Mutating a nanobody against a nitroreductase domain-containing protein

The surface this nanobody covers is a patch of helices and adjoining loops, where lysines and arginines lie among acidic residues and a few hydrophobic side chains. It belongs to a nitroreductase domain-containing protein from an Erysipelotrichaceae bacterium, and the sequence used may be just one domain. All the structures and binding effects here come from computation, and none has been measured.

Target sequence: MELNNRKVIQSFRGDTKVKGSVIDKLIDSFKDVNGAKKESWYLLFIYRRSIINEIAALSDNEDVFKGANTVIVVFSKKGGVSNIIDTSFAIKNMIDVAVENGLDAYFSTDIASVFNDPAYENLAEVCGVKKGYVCIGSVSVGYALDYKLEDKFSGDVFSIIL

Starting nanobody (VHH): QVQLQESGGGLVQPGGSLRLSCAASGSSISTYDMGWYRQDPGKGRELVALILTDGNTRYAGSVKGRFTISRDNAKNTVYLEMSSLKPEDTAVYYCNAEYIDSDYFSTEFWGQGTQVTVSS

In silico complex, binder last:
């Protein structure tokens, strides 16, 4: 199957709210959608602009959230590859729910450097980060202001050994 | 449209105490989550303490047990009681008011800051 161009978010509209009812659907989207262990992931919903800005300023990429007003930080339970796999399913499911509700979503791993670094433990504690979890990244949600269209499928993705 | 004015900063020796005040006008603070942030030169603002509309408080780990945030809705004022001060607490301290609506949209207001300096 030849895939259409994918939407690569460059920035979000800062002046356009996401309806709270849609945000509630995103929160609900990490309920059990398969047989995966529910304690394998933990989501931190951040809507305080002051905290979003603090996290972005500490990351290696100050534009990490693309100006979104709603940021979900994703954590995987320590102790195994299966936890990371389950967490990836939760991320994909939430992004799909966002898109189905007419939102744009942007995933980034750049903020892992903030929540996983002991130097920033004060911020993690204020945010209520649970012990025993490692940050995988974040999902920014909102309405795109700027985006680029790129091919979804390009380049070689496997080799055959004969 | 709340306006915030910090006061109570100054120079203090290590181990000393200060009380910061944040007087609000234009709106009642009872509808806002109130907070104190601090900023070192060349760094972003760091959250120090929050007091939510329901009275729940949160603290940065570096200040827990030494700082206490409180609010007095009748005086429309938020306080930060700082004790056992360390040189690392030296910063400009900012008061923040944050309203989060039913759509999880955050609107924030800031004071102009007050300097706290902890040195011998």
């Amino acid at each position: 199957m030849e895939l259409n161009n994918r939407k690569v978010i460059q920035s979000f509209r800062g002046d356009t709210k996401v309806k709270g009812s849609v945000i509630d659907k995103l929160i609900d989207s990490f309920k059990d959608v398969n047989g995966a262990k529910k304690e394998s992931w933990y989501l931190l919903f951040i809507y305080r602009r002051s905290i979003i800005n603090e996290i972005a300023a500490l990351s290696d990429n100050e534009d990490v959230f693309k100006g979104a007003n709603t940021v979900i930080v994703v954590f995987s339970k320590k102790g195994g590859v299966s936890n990371i796999i389950d967490t990836s399913f939760a991320i994909k499911n939430m992004i799909d729910v966002a898109v189905e509700n007419g939102l744009d979503a942007y995933f980034s791993t750049d903020i892992a450097s903030v929540f996983n670094d002991p130097a920033y433990e004060n911020l993690a504690e204020v945010c209520g980060v649970k012990k025993g979890y490692v940050c995988i990244g974040s999902v920014s949600v909102g309405y795109a202001l700027d985006y680029k269209l790129e091919d979804k499928f390009s380049g070689d993705v496997f080799s055959i050994i004969l | 449209q709340v306006q915030l004015q910090e006061s109570g900063g100054g120079l203090v020796q290590p181990g000393g105490s200060l009380r910061l005040s944040c007087a609000a006008s234009g709106s009642s603070i009872s509808t806002y989550d109130m907070g104190w942030y601090r900023q070192d030169p060349g760094k972003g603002r760091e959250l120090v303490a929050l007091i939510l509309t329901d009275g729940n408080t949160r603290y940065a780990g570096s200040v827990k047990g030494r700082f206490t945030i409180s609010r007095d809705n009748a005086k429309n004022t938020v306080y930060l009681e700082m004790s056992s001060l360390k040189p690392e607490d030296t910063a400009v301290y900012y008061c923040n008011a944050e309203y989060i609506d039913s759509d999880y949209f955050s609107t924030e207001f800031w004071g102009q800051g007050t300097q706290v300096t902890v040195s011998s």

Residues are numbered sequentially along each chain, with no antibody numbering scheme. In the starting model, the nanobody's CDR3 runs from target K17 and the helix carrying G20, I23 and D24 across to target Y47, R48, R49 and S50. CDR1 adds a salt bridge to target R48, while CDR2 and nearby framework residues reach the target helix carrying N122 and V126. Each design makes one mutation in the parent sequence, meaning the best sequence so far, and is compared with that parent.

The first design, S106I in CDR3, is predicted to diminish binding sharply. The nanobody's serine rests against target R49 and hydrogen bonds with it, including to its backbone. With isoleucine there is no reliable model of the complex, so there are no new contacts to inspect. A plausible reading is that a bulkier, branched side chain cannot sit so close to the target's main chain.

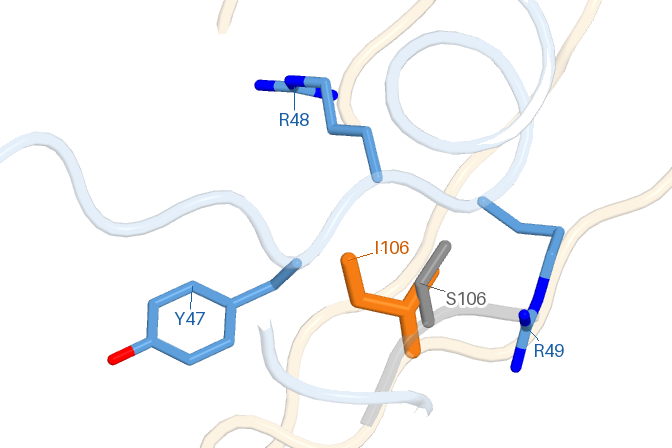
S106I beside target Y47, R48 and R49, with the old side chain in gray, the new one in orange and target residues in blue. Each close-up shows one of several predicted models, with close polar atoms joined by dashes; some don't hold up in repeat predictions, and the text doesn't count them.

With D101Q, also in CDR3, the modelled interaction gets much weaker. The aspartate forms a salt bridge with target K17, and the glutamine variant cannot be placed on the target with confidence. Glutamine can still hydrogen bond, but it is neutral and one carbon longer, which suggests that the charge, the reach or both matter here.

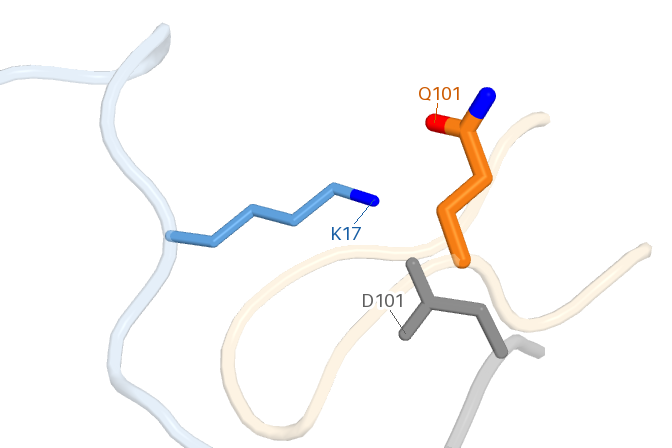
D101Q near target K17, with the variant laid onto the earlier design's pose.

Y104D ranks far lower than the parent sequence. This CDR3 tyrosine lies against target G20, I23 and Y47 and hydrogen bonds to target D24. No dependable pose emerges for the aspartate, which presumably gives up that nonpolar contact while bringing a negative charge near D24.

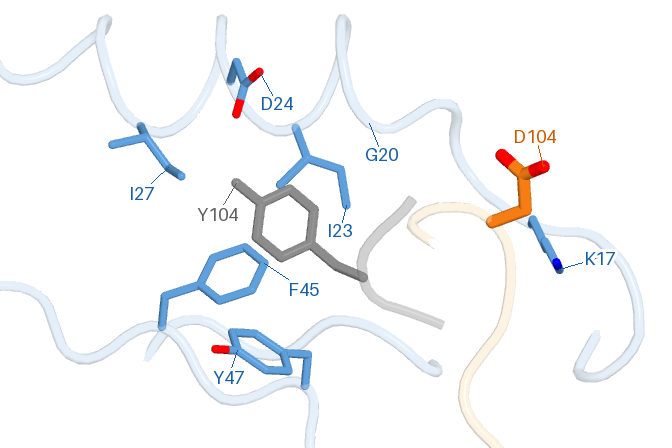
Y104D laid onto the earlier design's pose, with target K17, G20, I23, D24, I27, F45 and Y47.

At the same position, Y104V underperforms badly in silico. Again the binding mode is left unresolved, so unwanted charge cannot be the whole story at this site. Valine is hydrophobic, but it is short and branches next to the backbone, so it may be unable to fill the space the tyrosine occupies.

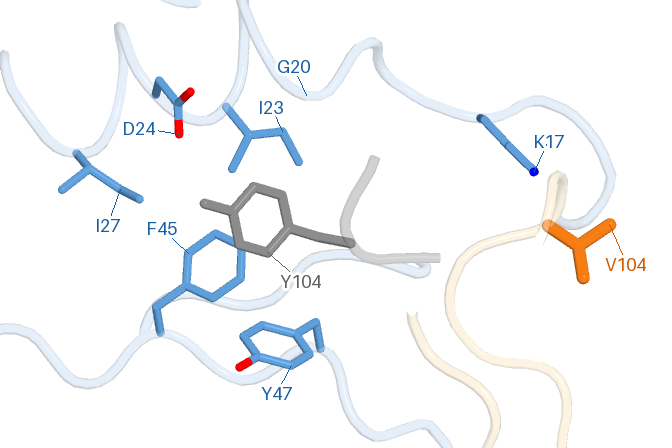
Y104V laid onto the earlier design's pose, among target K17, G20, I23, D24, I27, F45 and Y47.

R58L, in CDR2, is predicted to boost binding greatly. The arginine donates a hydrogen bond to the backbone of target V126, whereas the leucine only grazes that residue. Elsewhere, nanobody E108 gains a hydrogen bond to target N53. These small shifts do not explain such a large effect. One possibility is that a compact nonpolar residue is easier to accommodate beside this helix than a long charged one, which is costly to strip of water. The R58L design becomes the parent sequence.

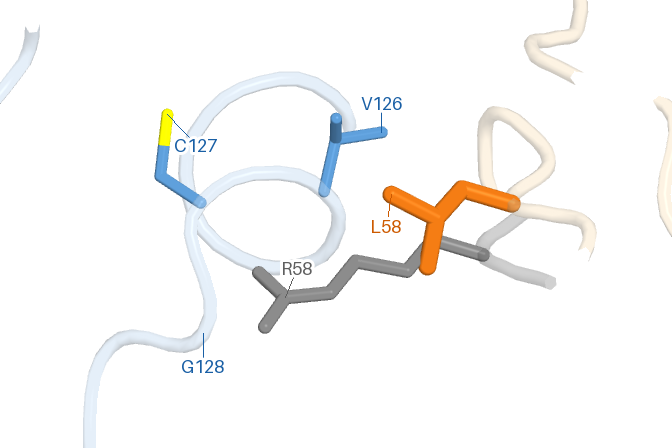
R58L next to target V126, C127 and G128.

On this new parent, Y104F leaves predicted binding about the same. Phenylalanine keeps the contact with target Y47 but loses those with G20 and I23, along with the hydrogen bond to D24. Nanobody D103 loses its contact with target K19 and its hydrogen bond to the G20 backbone. Further away, nanobody L47 loses a backbone hydrogen bond to target E54, and nanobody L50 comes to rest on target S50. The tyrosine hydroxyl therefore looks dispensable, but with nothing gained overall, the parent stays.

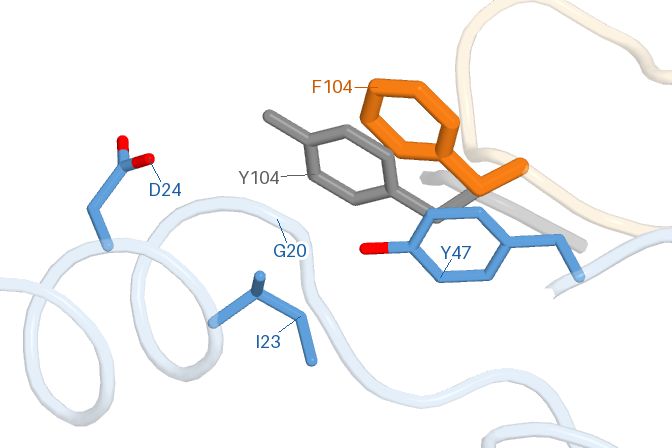
Y104F with target G20, I23, D24 and Y47.

Y104A is predicted to impair binding. Of the tyrosine's partners, alanine reaches only target Y47, and the neighbouring nanobody D103 loses its contacts with target K19 and G20 altogether. A methyl group seems too small to hold this part of CDR3 against the helix.

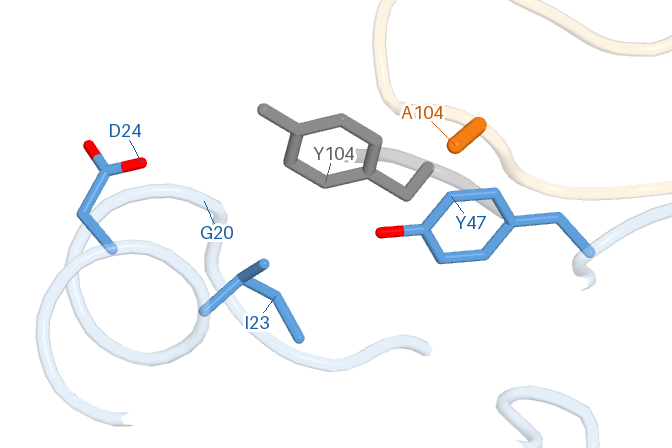
Y104A with target G20, I23, D24 and Y47.

The CDR2 mutation L52W ranks lower than the parent. Leucine only brushes target R48, while tryptophan presses on both R48 and V126. At the same time, nanobody D33 in CDR1 stops packing against R48. The large ring may be disturbing the arrangement around that arginine, at a cost that its extra contact does not repay.

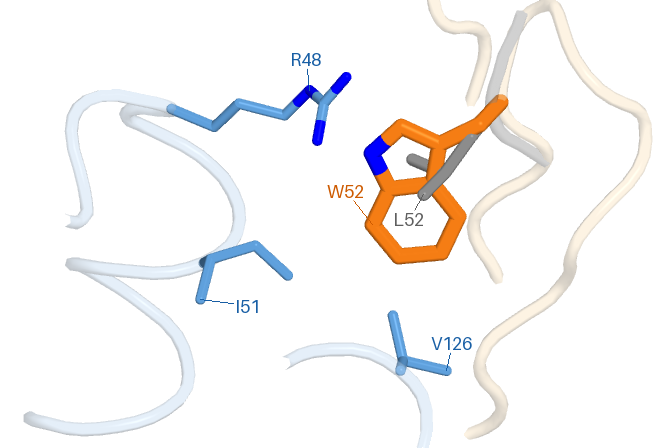
L52W near target R48, I51 and V126, with the old binder laid onto the new pose.

With Y104L, the modelled interaction is essentially unchanged. Leucine behaves much like phenylalanine, touching only target Y47. The same hydrogen bonds from nanobody D103 and L47 disappear, as does the contact with target K19, and nanobody L50 again meets target S50. An aromatic ring does not appear necessary, though the parent keeps its tyrosine.

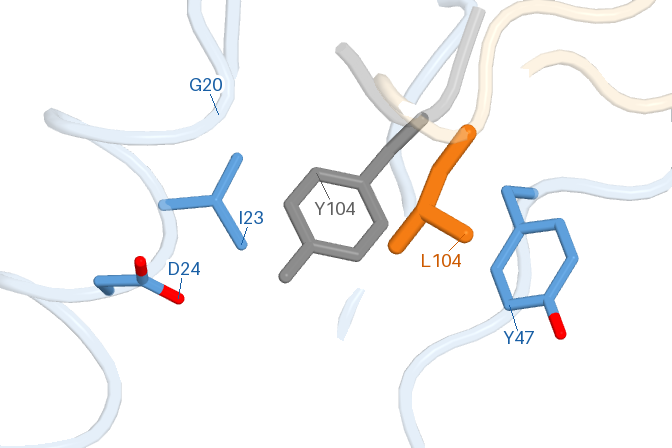
Y104L alongside target G20, I23, D24 and Y47.

Y104K ranks about level with the parent. Lysine lies against target I23 and Y47, probably using its hydrocarbon stem, and has no hydrogen bond to D24. Nanobody L50 gains contact with target S50, while the nanobody loses its L47 and E108 hydrogen bonds and the contact of S106 with target R48. This mutation is not carried forward either.

Taken together, the variants suggest that position 104 needs some length and nonpolar bulk, since phenylalanine, leucine and lysine serve where alanine, valine and aspartate fall short. Valine and aspartate were tested before R58L was adopted, so the size of their losses cannot be compared directly with alanine's.

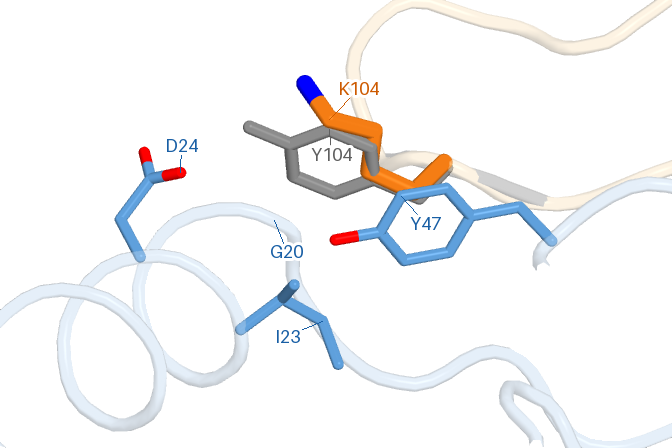
Y104K alongside target G20, I23, D24 and Y47.

S106M is predicted to impair binding severely. In this parent, the serine is tucked against target R48 and R49 and hydrogen bonds to the R49 backbone. Methionine yields no convincing complex. Because it is unbranched and flexible, the problem with isoleucine probably goes beyond branching.

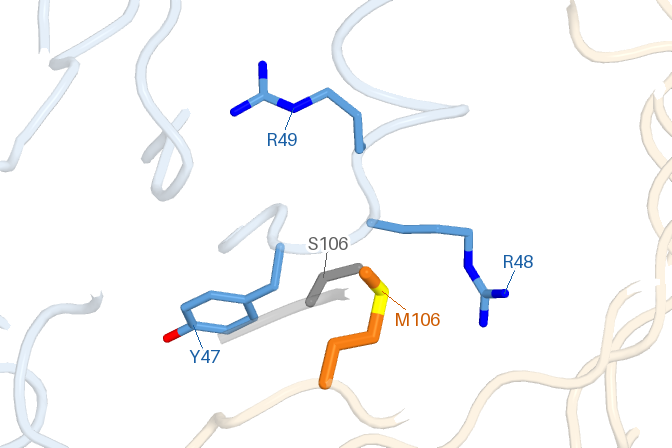
S106M beside target Y47, R48 and R49.

S106Y underperforms the parent by a wide margin in silico. Tyrosine has a hydroxyl, as serine does, but carries it at the far end of a ring, where it is unlikely to reach the same backbone atoms of target R49. The pose is too uncertain to show contacts, and crowding is again a reasonable guess.

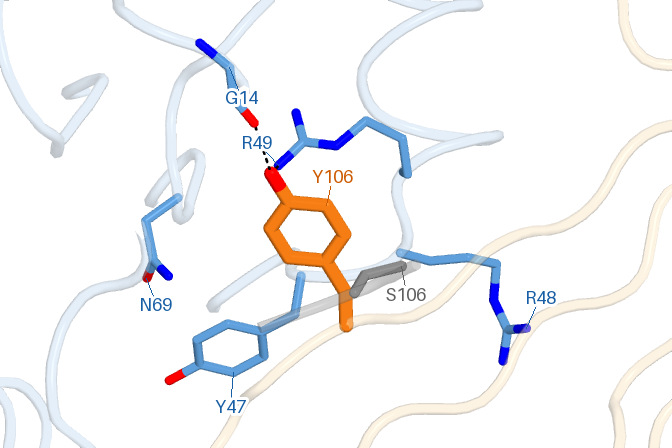
S106Y with target G14, Y47, R48, R49 and N69.

With L50F in CDR2, the modelled interaction gets weaker. The leucine makes only glancing contact with target R48, whereas phenylalanine packs against R48, I51 and V126, and nanobody F105 picks up a contact with target N69. These gains do not account for the decline. As with L52W, an aromatic ring near R48 may be more than the site comfortably holds.

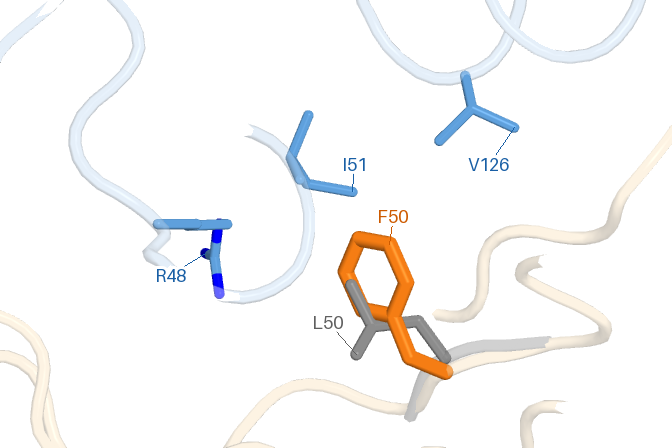
L50F near target R48, I51 and V126.

E108M, in CDR3, outperforms the parent in silico. The glutamate lies against target R49 and hydrogen bonds to N53 and the S50 backbone. Methionine gives up both bonds and packs on R49 and S50. Nanobody L50 also gains contact with target S50, while the L47 hydrogen bond to target E54, the D103 contact with target K19 and the S106 contact with target R48 are lost.

The glutamate had no salt bridge with R49, so its hydrogen bonds may not have repaid the cost of partly burying a charge. Methionine can lie along the arginine's hydrocarbon stem without that penalty. E108M joins R58L in the parent sequence.

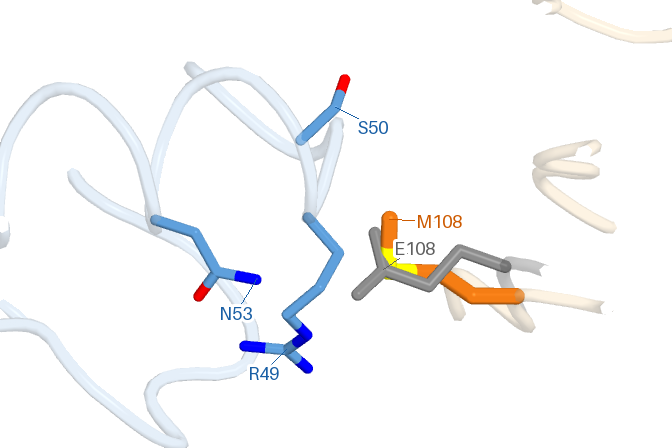
E108M with target R49, S50 and N53.

S106E is predicted to diminish binding drastically. In the current parent the serine simply packs against target R49, with no hydrogen bond. Glutamate might seem a natural partner for the nearby arginines, yet no trustworthy pose results. Hydrophobic, aromatic and acidic replacements all fare poorly here and all are larger than serine, so lack of room is the simplest inference.

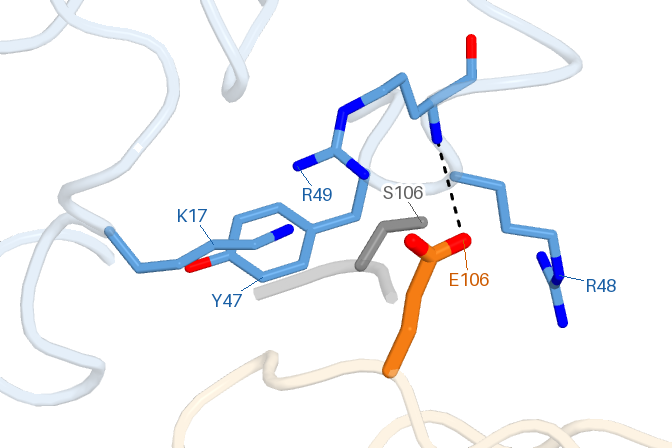
S106E among target K17, Y47, R48 and R49.

The best design overall carries R58L and E108M, and it ranks far higher than the starting nanobody. Its modelled interface, in which nanobody L58 now rests on target N122 and L123, is of moderate confidence.

Final nanobody: QVQLQESGGGLVQPGGSLRLSCAASGSSISTYDMGWYRQDPGKGRELVALILTDGNTLYAGSVKGRFTISRDNAKNTVYLEMSSLKPEDTAVYYCNAEYIDSDYFSTMFWGQGTQVTVSS

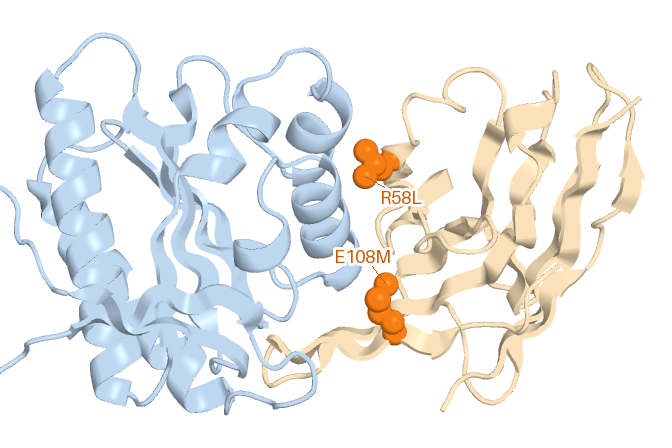
The whole final complex, with the target in pale blue, the nanobody in pale orange and the side chains that differ from the start as orange spheres.

For this target, the predictions favor a binder whose CDR3 fits closely from target K17 across to S50. That means aspartate at nanobody position 101 to pair with K17, a sizeable side chain such as tyrosine, phenylalanine, leucine or lysine at 104 against Y47, and a small serine at 106 beside R49. Nanobody D33, E98 and I100 also engage target R48 and its neighbours in both the starting and final models, though they were never mutated.

At two other nanobody positions, the predictions prefer flexible nonpolar residues to the original charged ones: leucine at 58 beside the target helix carrying N122 and L123, and methionine at 108 over target R49 and S50. They argue against enlarging 106, putting alanine, valine or aspartate at 104, neutralizing 101 with glutamine, and replacing the leucines at 50 and 52 with aromatic rings, even when those rings add contacts.